# Mutating a minibinder against FabZ

The target is 3-hydroxyacyl-[acyl-carrier-protein] dehydratase FabZ, from Fibrobacteraceae.

Target sequence: MSLLESLPKPEKEGAIVDFAGILELLPHRYPFLLVDKVISLDEETKTIVCQKNVSFNEPFFSGHFPQEPVMPGVLQVEAMAQAGCVMMYLLHEENKDKRPAFMGVDNCRFRKPVRPGDILTIEATETRYRRGLGTLNARVSVDGVLVSECTIMAMMV

Starting binder sequence: SRIEELFVAVVKFMEQLERKNVNIFSILRLLSFMKSGDKEKLAKRMKKLAEENGVEIDEELKKMLF

The two are predicted to dock like this:
């Protein structure tokens, strides 16, 4: 039985892993967990698509009354890393008992602000994987428009 | 909760660093130390980044980590 098959079955169409499954895959908990579900995983292209809903109730909007609340870019990168980690667990099941460690982040671009009410589409493509070390190209879009992107290196330890 | 209060305070500090164009990986390592509960490494790294970039560590952070 594959790891994916062992997860709770999603209750609704439109996801291959719902939040119950995310909780089984990722060790992150509130307020660090930034991936709500997996939409798709293409094993041939090594590409995962995840989703995160952005709500004004999130703690990173607290303490400020700026005229314009914006999700921090660094947390968008963290969300992309978490999506990549989900993919690395699903594509490389020998890592199920390991934890990801950030090894590097390059080529970060923040193109448009992310605001409360946005739904993040988080795409990560594994371009290299060797002995638990993965290189991923990742991007976030909102309503089909690219808002941020980066290259992430992570190691399963 | 205490972890939520720490998260909010550290994220505010991270936003200041981001506005100063600090290397994103350097900023994200703060999250890693916070998630692992390594308050000593977190405080040490924040102090170094604050010094290098002219960012102030607010009183709430000082109380929680220093």
């Amino acid at each position: 039985m594959s790891l994916l098959e062992s997860l709770p079955k999603p209750e609704k169409e439109g996801a291959i892993v719902d939040f119950a499954g995310i909780l089984e895959l990722l060790p992150h908990r509130y307020p660090f967990l930034l991936v709500d579900k997996v939409i798709s995983l293409d094993e041939e292209t090594k590409t995962i698509v995840c989703q995160k809903n952005v709500s004004f109730n999130e703690p990173f909007f607290s303490g400020h009354f700026p005229q314009e609340p914006v999700m921090p870019g660094v947390l968008q990168v963290e969300a992309m890393a978490q999506a990549g980690c989900v993919m690395m667990y699903l594509l490389h099941e020998e890592n199920k008992d390991k934890r990801p460690a950030f090894m590097g982040v390059d080529n970060c671009r923040f193109r448009k602000p992310v605001r409360p009410g946005d739904i993040l589409t988080i795409e990560a493509t594994e371009t290299r994987y060797r002995r638990g070390l993965g290189t991923l190209n990742a991007r976030v879009s909102v309503d089909g428009v690219l808002v941020s992107e980066c290259t992430i290196m992570a190691m399963m330890v | 909760s205490r972890i939520e209060e720490l998260f909010v305070a550290v994220v505010k500090f991270m936003e200041q660093l981001e506005r100063k164009n600090v290397n994103i990986f350097s900023i994200l390592r703060l999250l890693s130390f916070m998630k692992s509960g390594d308050k000593e490494k977190l405080a040490k790294r924040m102090k170094k980044l604050a010094e290098e970039n002219g960012v102030e560590i607010d009183e709430e952070l000082k109380k929680m980590l220093f």

None of these binders has been made or assayed, so every structure and every effect on binding is a computed prediction.

## Variant 1

How does R19Y + I24M + L28Y compare with the starting binder, which serves as the first reference?

Result: The calculation strongly disfavors it, and the reference stands. In the starting binder, Ile24 and Leu28 on helix 2 meet a largely hydrophobic surface: Ile24 touches target Cys108 and Phe110, and Leu28 touches target Val74, Val77 and Phe102. Arg19 on helix 1 has no lasting contact. The variant cannot be placed reliably on the target, so there are no new contacts to show which mutation is responsible.

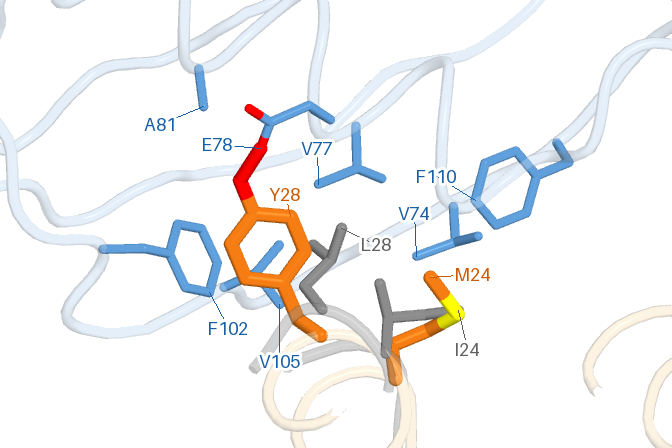
L28Y and I24M near target Val74, Val77, Phe102 and Phe110, with old side chains in gray, new ones in orange and target residues in blue. The close-ups each come from a single predicted structure, whose polar contacts are dashed; the text goes by what most predictions agree on, which may be fewer bonds.

## Variant 2

What does L28N + K35Q do on helix 2?

Result: This pair is favored by the calculation and becomes the reference. Binder Asn28 keeps leucine's contacts with target Val77 and Phe102, and its amide forms a hydrogen bond to the backbone of target Val74. Binder Gln35 gives up lysine's salt bridge to target Glu78, but stays against target Phe32 and reaches target His28.

Elsewhere, binder Glu15 gains a hydrogen bond to target His64, binder Val11 and Ile24 pick up target Pro72 and Val105 respectively, and binder Ile27 leaves Val74. The new hydrogen bonds may outweigh the lost salt bridge, though neither mutation can be credited alone.

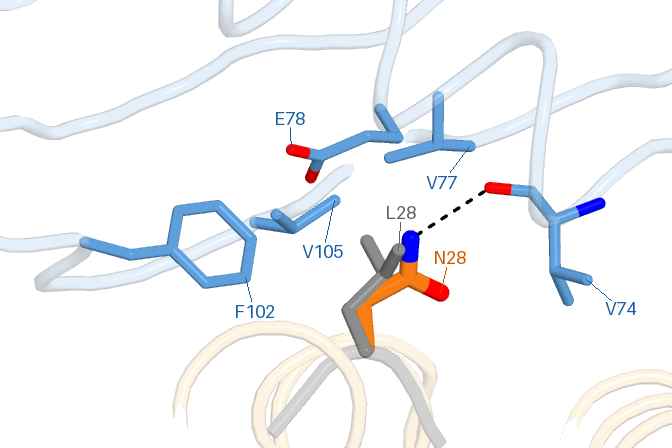
L28N beside target Val74, Val77, Glu78 and Phe102.

## Variant 3

How does helix 2 respond to I24M + N28M + M34L?

Result: The calculation favors the combination, which is carried forward as the new reference. Where binder Ile24 touches target Val77, Val105 and Cys108, Met24 spans Val74, Val105, Cys108 and Phe110. Binder Met28 loses asparagine's hydrogen bond but lies against target Val74, Val77, Glu78 and Phe102. Binder Leu34 keeps the contact with target Phe32, and binder Leu31 joins it there. Long, flexible methionines plausibly fill this nonpolar surface more completely, although the three effects cannot be separated.

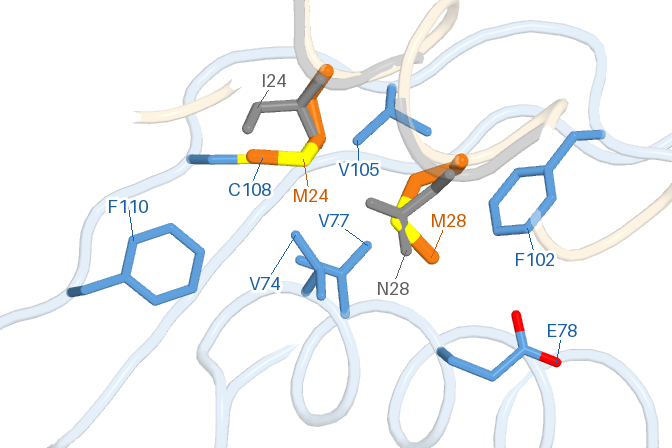
N28M and I24M among target Val74, Val77, Phe102, Val105 and Phe110.

## Variant 4

What happens when A9E + F25K adds a charge to each of the first two helices?

Result: The variant is neither favored nor disfavored, so the reference is kept. Binder position 9 makes no stable contact as alanine or glutamate. Binder Lys25 follows the same target strand as Phe25, along Phe102, Met103 and Gly104, probably using its hydrocarbon stem in place of the ring. Binder Glu15 and Arg29 gain hydrogen bonds to the backbone of target Val74 and Phe102 respectively, while binder Met24 loses Val74.

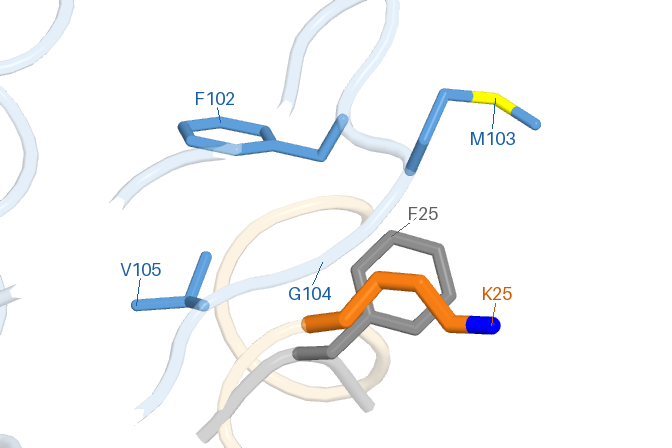
F25K along target Phe102, Met103, Gly104 and Val105.

## Variant 5

Does V8I + K12S on helix 1 change the prediction?

Result: It comes out about level with the reference, which stays. The larger binder Ile8 keeps target Pro59 and extends to Ser62. Binder Lys12 only grazes Ser62, so shortening it to a serine with no regular contact probably costs little. Binder Glu15 again bonds to the backbone of target Val74, without a net gain.

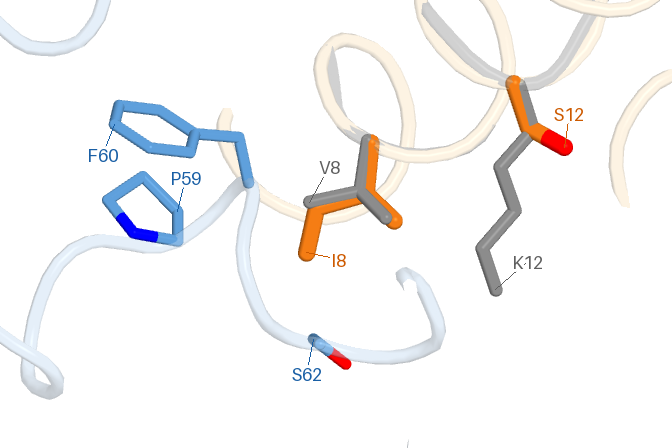
V8I and K12S near target Pro59, Phe60 and Ser62.

## Variant 6

What follows from E4R + F7Y near the start of helix 1?

Result: The calculation shows no real preference, and the reference is unchanged. Binder Arg4 retains target Pro59 but lacks glutamate's hydrogen bond and packing with target Tyr30. Binder Tyr7 sits among target Pro31, Phe32, Pro59 and Leu75 much as Phe7 does, losing Phe60 while adding a hydrogen bond to the Pro31 backbone. Keeping the ring seems to preserve most of the fit, and the new bond may offset the lost one.

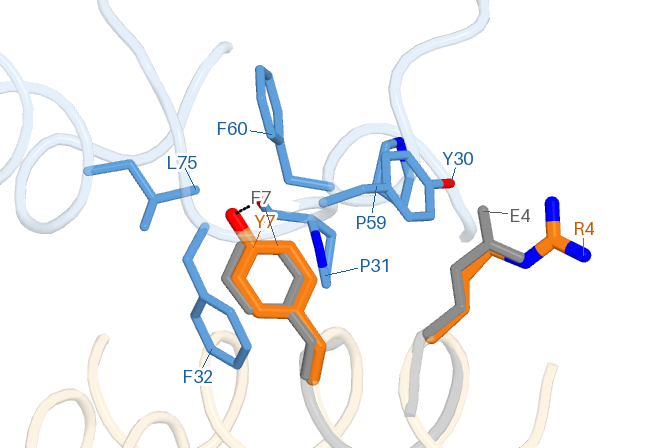
F7Y and E4R with target Tyr30, Pro31, Phe32, Pro59 and Leu75.

## Variant 7

How does R19Y + F25K + M28Y fare?

Result: It roughly ties with the reference and is not adopted. Binder Tyr19 has no consistent contact, and Lys25 shifts to target Val105. Binder Tyr28 covers the same target residues as Met28 and adds a hydrogen bond to Glu78. Binder Glu18 also bonds to the backbone of target Gly73.

This binder contains Tyr19, Met24 and Tyr28, just as variant 1 does. The earlier setback therefore appears to depend on the background, which differs at positions 25, 34 and 35, and does not show that tyrosine is too large for position 28.

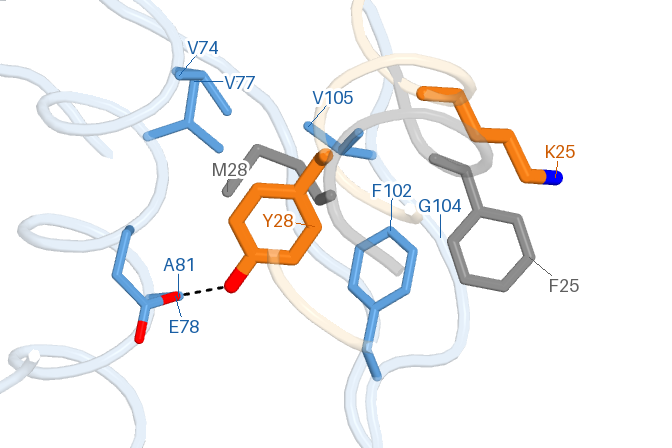
M28Y and F25K near target Val74, Glu78, Phe102 and Val105.

## Variant 8

What is the effect of E15T + F25K + K63R?

Result: The prediction hardly moves, leaving the reference in place. On helix 1, the short binder Thr15 loses glutamate's hydrogen bond to target His64 and only brushes His64, Pro72 and Val74, which suggests the bond is dispensable here. Binder Lys25 follows the strand from target Phe102 to Gly104. Position 63, on binder helix 4, stays out of the interface with either residue.

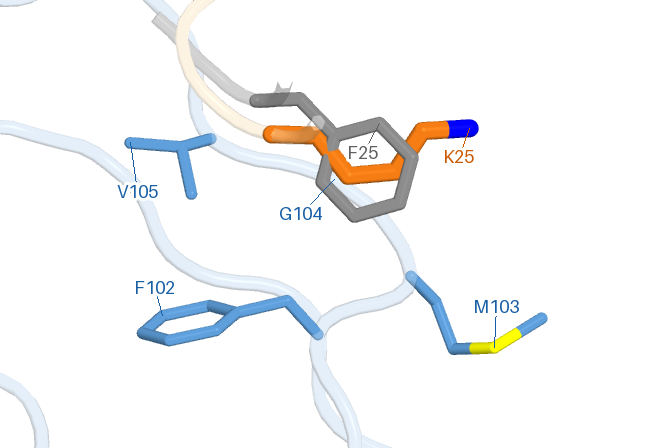
F25K next to the target strand from Phe102 to Val105.

## Variant 9

Where does E18Q + L34H leave the binder?

Result: The calculation is indifferent, and the reference remains. Binder Glu18 rests against target Phe110, whereas neutral Gln18 only skims Phe110 and Val74. Binder His34 takes over leucine's contact with target Phe32, suggesting that a polar ring can also serve there. Binder Ile3 loses Phe32 and Met24 loses Val74, with no evident cost.

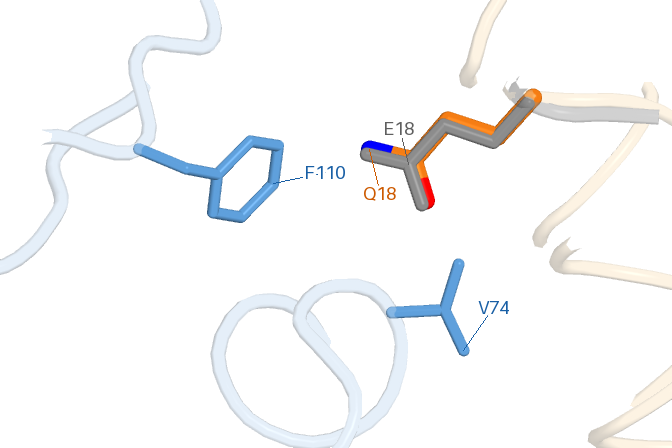
E18Q near target Val74 and Phe110.

## Variant 10

What does F7P + V11D do to helix 1?

Result: It is heavily disfavored by the calculation and is set aside. In the reference, binder Phe7 nestles among target Pro31, Phe32, Pro59, Phe60 and Leu75, while Val11 covers target Pro72 and Leu75. No dependable binding mode emerges for the variant. Proline removes the aromatic ring and tends to disrupt a helix, and aspartate would bring charge to a nonpolar patch. Either could be responsible.

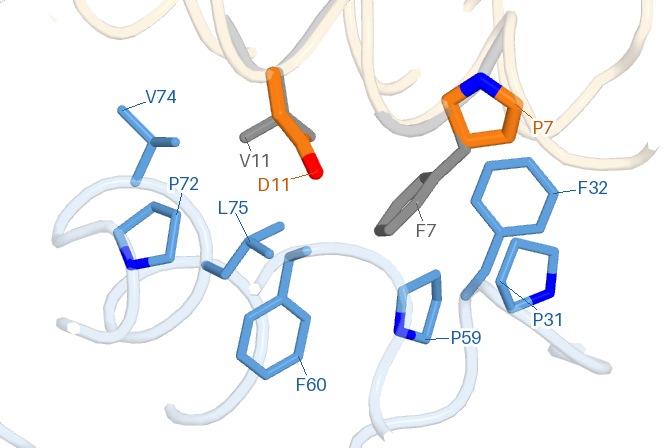
F7P and V11D laid onto the earlier design's pose, near target Pro31, Phe32, Pro59, Pro72 and Leu75.

## Variant 11

How does the calculation treat I3T + F25K?

Result: It rates the pair much like the reference, which is retained. At the start of helix 1, the smaller binder Thr3 keeps target Pro31 but no longer reaches Phe32. Binder Lys25 holds the usual strand contacts. Binder Arg29 leans against target Phe102 and bonds to its backbone, perhaps compensating as binder Met24 loses target Val74 and Phe110.

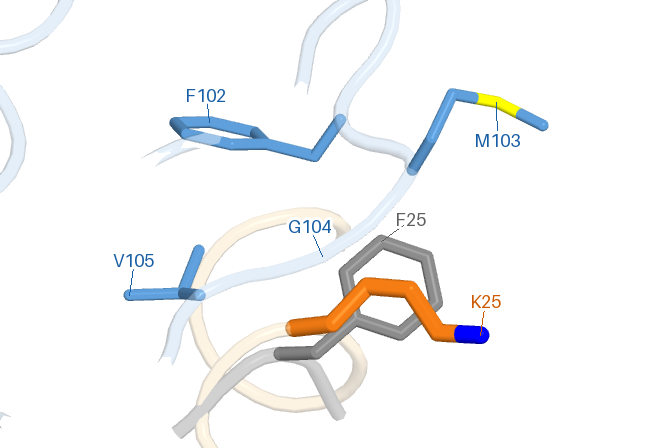
F25K facing target Phe102, Met103, Gly104 and Val105.

## Variant 12

What comes of K12R + F25W + R29K?

Result: Neither this variant nor the reference is preferred, so nothing is carried forward. Binder Arg12 goes beyond lysine's glancing contact, bonding to the backbones of target Phe60 and Ser62 and touching His64. Binder Trp25 covers the strand from target Phe102 to Val105 and bonds to the Phe102 backbone. Binder Lys29 loses arginine's faint touch on Phe102. The contacts do not explain why these additions bring no advantage.

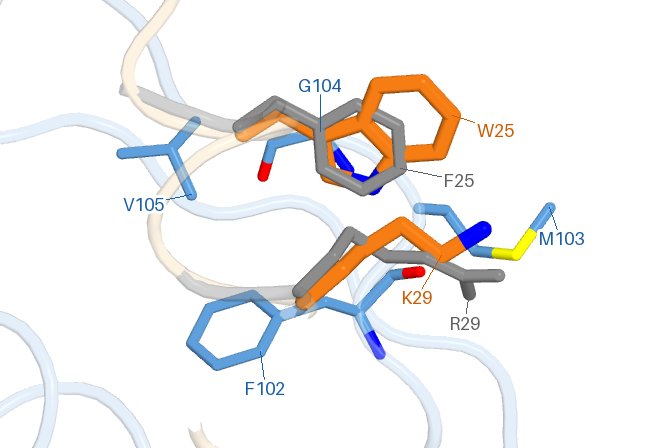
F25W and R29K alongside target Phe102 through Val105.

## Variant 13

How does M14W + M24V + R29G compare?

Result: This set is disfavored by a wide margin, and the reference holds. Binder Val24 reaches only target Cys108, giving up methionine's contacts with Val74, Val105 and Phe110. Binder Trp14 on helix 1 still touches target Val74, as Met14 does, and Gly29 lacks arginine's light contact with target Phe102. Lost packing at position 24 is a likely contributor, but tryptophan's bulk or glycine's poor helix propensity could matter too.

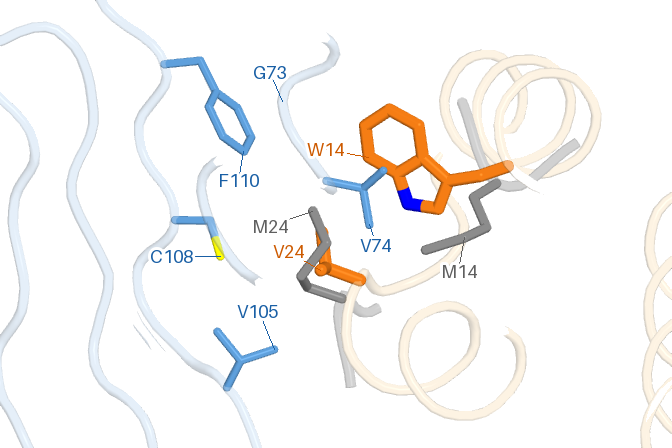
M24V and M14W near target Val74, Val105, Cys108 and Phe110.

## Variant 14

What happens to helix 2 with F25W + M28V + L31R?

Result: The calculation comes down sharply against it, so the reference is kept. The model finds no reliable placement for the variant. In the reference, binder Met28 spans target Val74, Val77, Glu78 and Phe102, and Leu31 lies against target Phe32 and Glu78. Since Trp25 is tolerated in variant 12, suspicion falls on the other two mutations. Valine may be too short, and arginine may be hard to fit despite the nearby acidic Glu78.

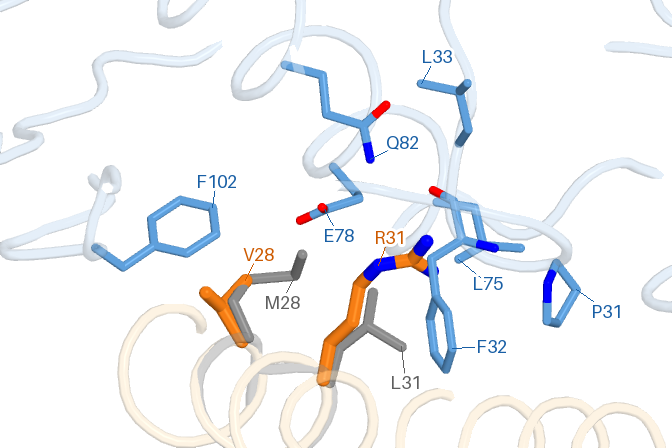
L31R and M28V laid onto the earlier design's pose, near target Phe32, Leu75, Glu78 and Phe102.

## Variant 15

Does the positive charge added by Q16K + Q35R make a difference?

Result: Overall it makes little difference to the calculation, and the reference stays. Binder position 16 on helix 1 has no persistent contact either way. Binder Arg35 preserves glutamine's contacts with target His28 and Phe32. It also comes close to target Arg99, but the like charges carry no apparent net penalty.

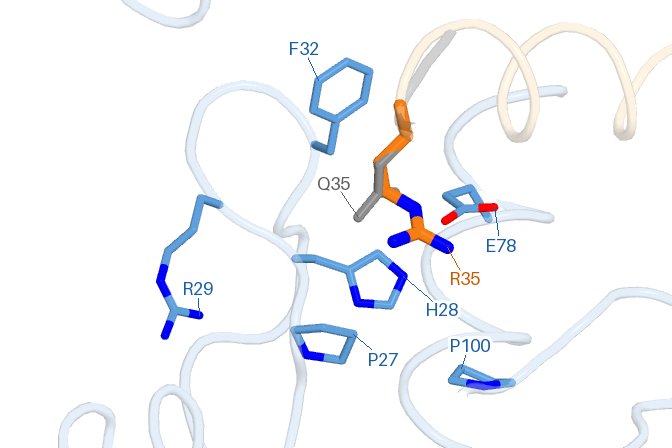
Q35R near target His28, Phe32 and Glu78.

## Variant 16

What is the outcome of E4M + F7V + L34I?

Result: It is strongly disfavored and is not taken up. Binder Val7 retains target Pro31 and Phe32 but falls short of Pro59, Phe60 and Leu75. Binder Met4 keeps Pro59 while losing target Tyr30. Binder Ile34 still touches Phe32, though Ile3 no longer does. Variant 6 also loses Tyr30 without a net penalty, so the missing ring at position 7 is the likeliest cause.

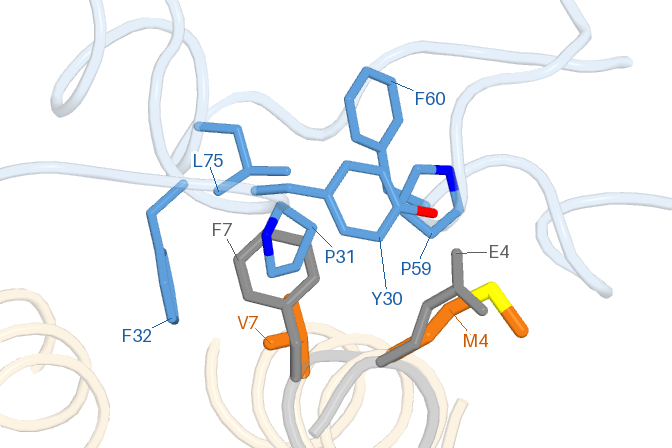
F7V and E4M among target Tyr30, Pro31, Phe32, Pro59, Phe60 and Leu75.

## Variant 17

How do the neighboring mutations V8I + A9E perform together?

Result: They are about even with the reference, which stands. As in variant 5, binder Ile8 adds target Ser62 to its Pro59 contact, and binder Glu15 bonds to the backbone of target Val74. Binder Glu9 again finds no partner. A little extra packing on this loop seems to count for little.

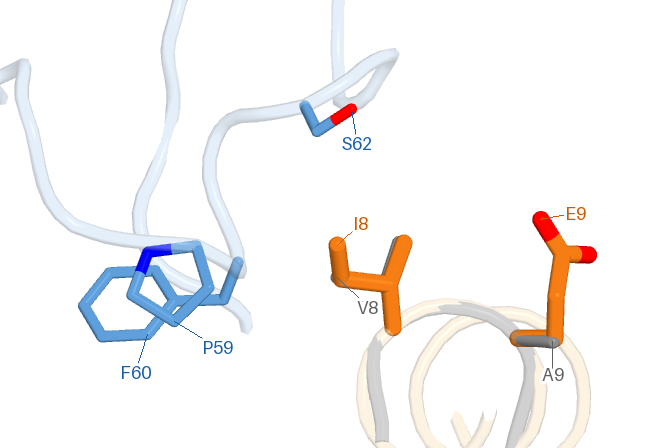
V8I and A9E by target Pro59, Phe60 and Ser62.

## Variant 18

What does M14N + E18F change on helix 1?

Result: The calculation disfavors the pair, and the reference is retained. Binder Asn14 still meets target Val74, and Phe18 still meets target Phe110. On helix 2, however, binder Leu31 loses target Phe32 and Glu78, while Ile27 gains Val74. A polar amide may suit Val74 less well than methionine does, or the pair may shift how helix 2 sits.

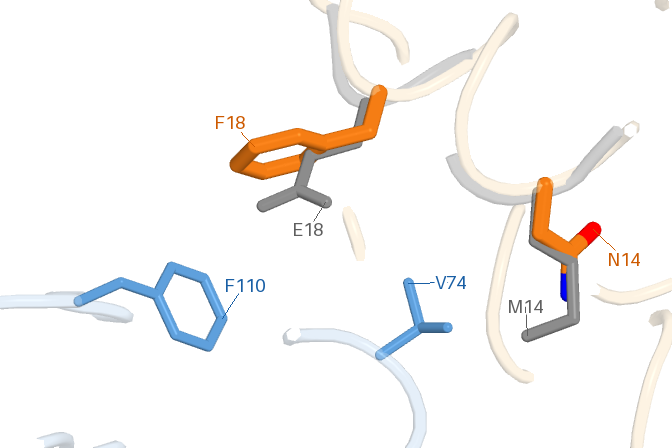
E18F and M14N beside target Val74 and Phe110.

## The final binder

The best design is variant 3. It carries I24M + L28M + M34L + K35Q relative to the start, is favored over it, and has a confidently predicted interface.

Final binder sequence: SRIEELFVAVVKFMEQLERKNVNMFSIMRLLSFLQSGDKEKLAKRMKKLAEENGVEIDEELKKMLF

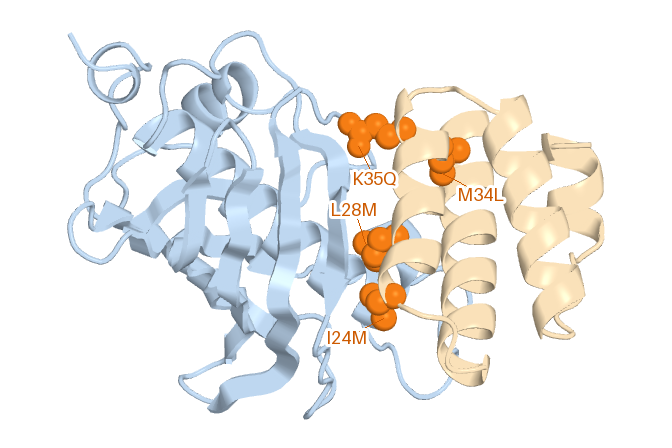
The whole final complex, with the target in pale blue, the binder in pale orange and the side chains that differ from the start as orange spheres.

## What the predictions favor against FabZ

The modelled interface is mainly hydrophobic and is carried by binder helices 1 and 2. On helix 1, the predictions favor an aromatic ring at position 7, phenylalanine or tyrosine, among target Pro31, Phe32, Pro59 and Leu75. They also support keeping nonpolar Val11 against target Pro72 and Leu75, and Met14 against target Val74.

On helix 2, they favor methionines at positions 24 and 28, reaching across target Val74, Val77, Phe102, Val105 and Phe110, with tyrosine a possible alternative at 28. Binder Leu31, Leu34 and Gln35 gather around target Phe32. Binder position 25 accepts phenylalanine, tryptophan or lysine, and positions 3, 4, 8, 12, 15, 34 and 35 also allow some change. Extra hydrogen bonds do not reliably improve the prediction.

The changes to avoid are those found in disfavored variants: proline or valine at binder position 7, valine at 24 or 28, charge at 11 or 31, Trp14 with Gly29, and Asn14 with Phe18. Each appears alongside other mutations, so these warnings are inferences, and the contrast between variants 1 and 7 shows how much the surrounding sequence can matter.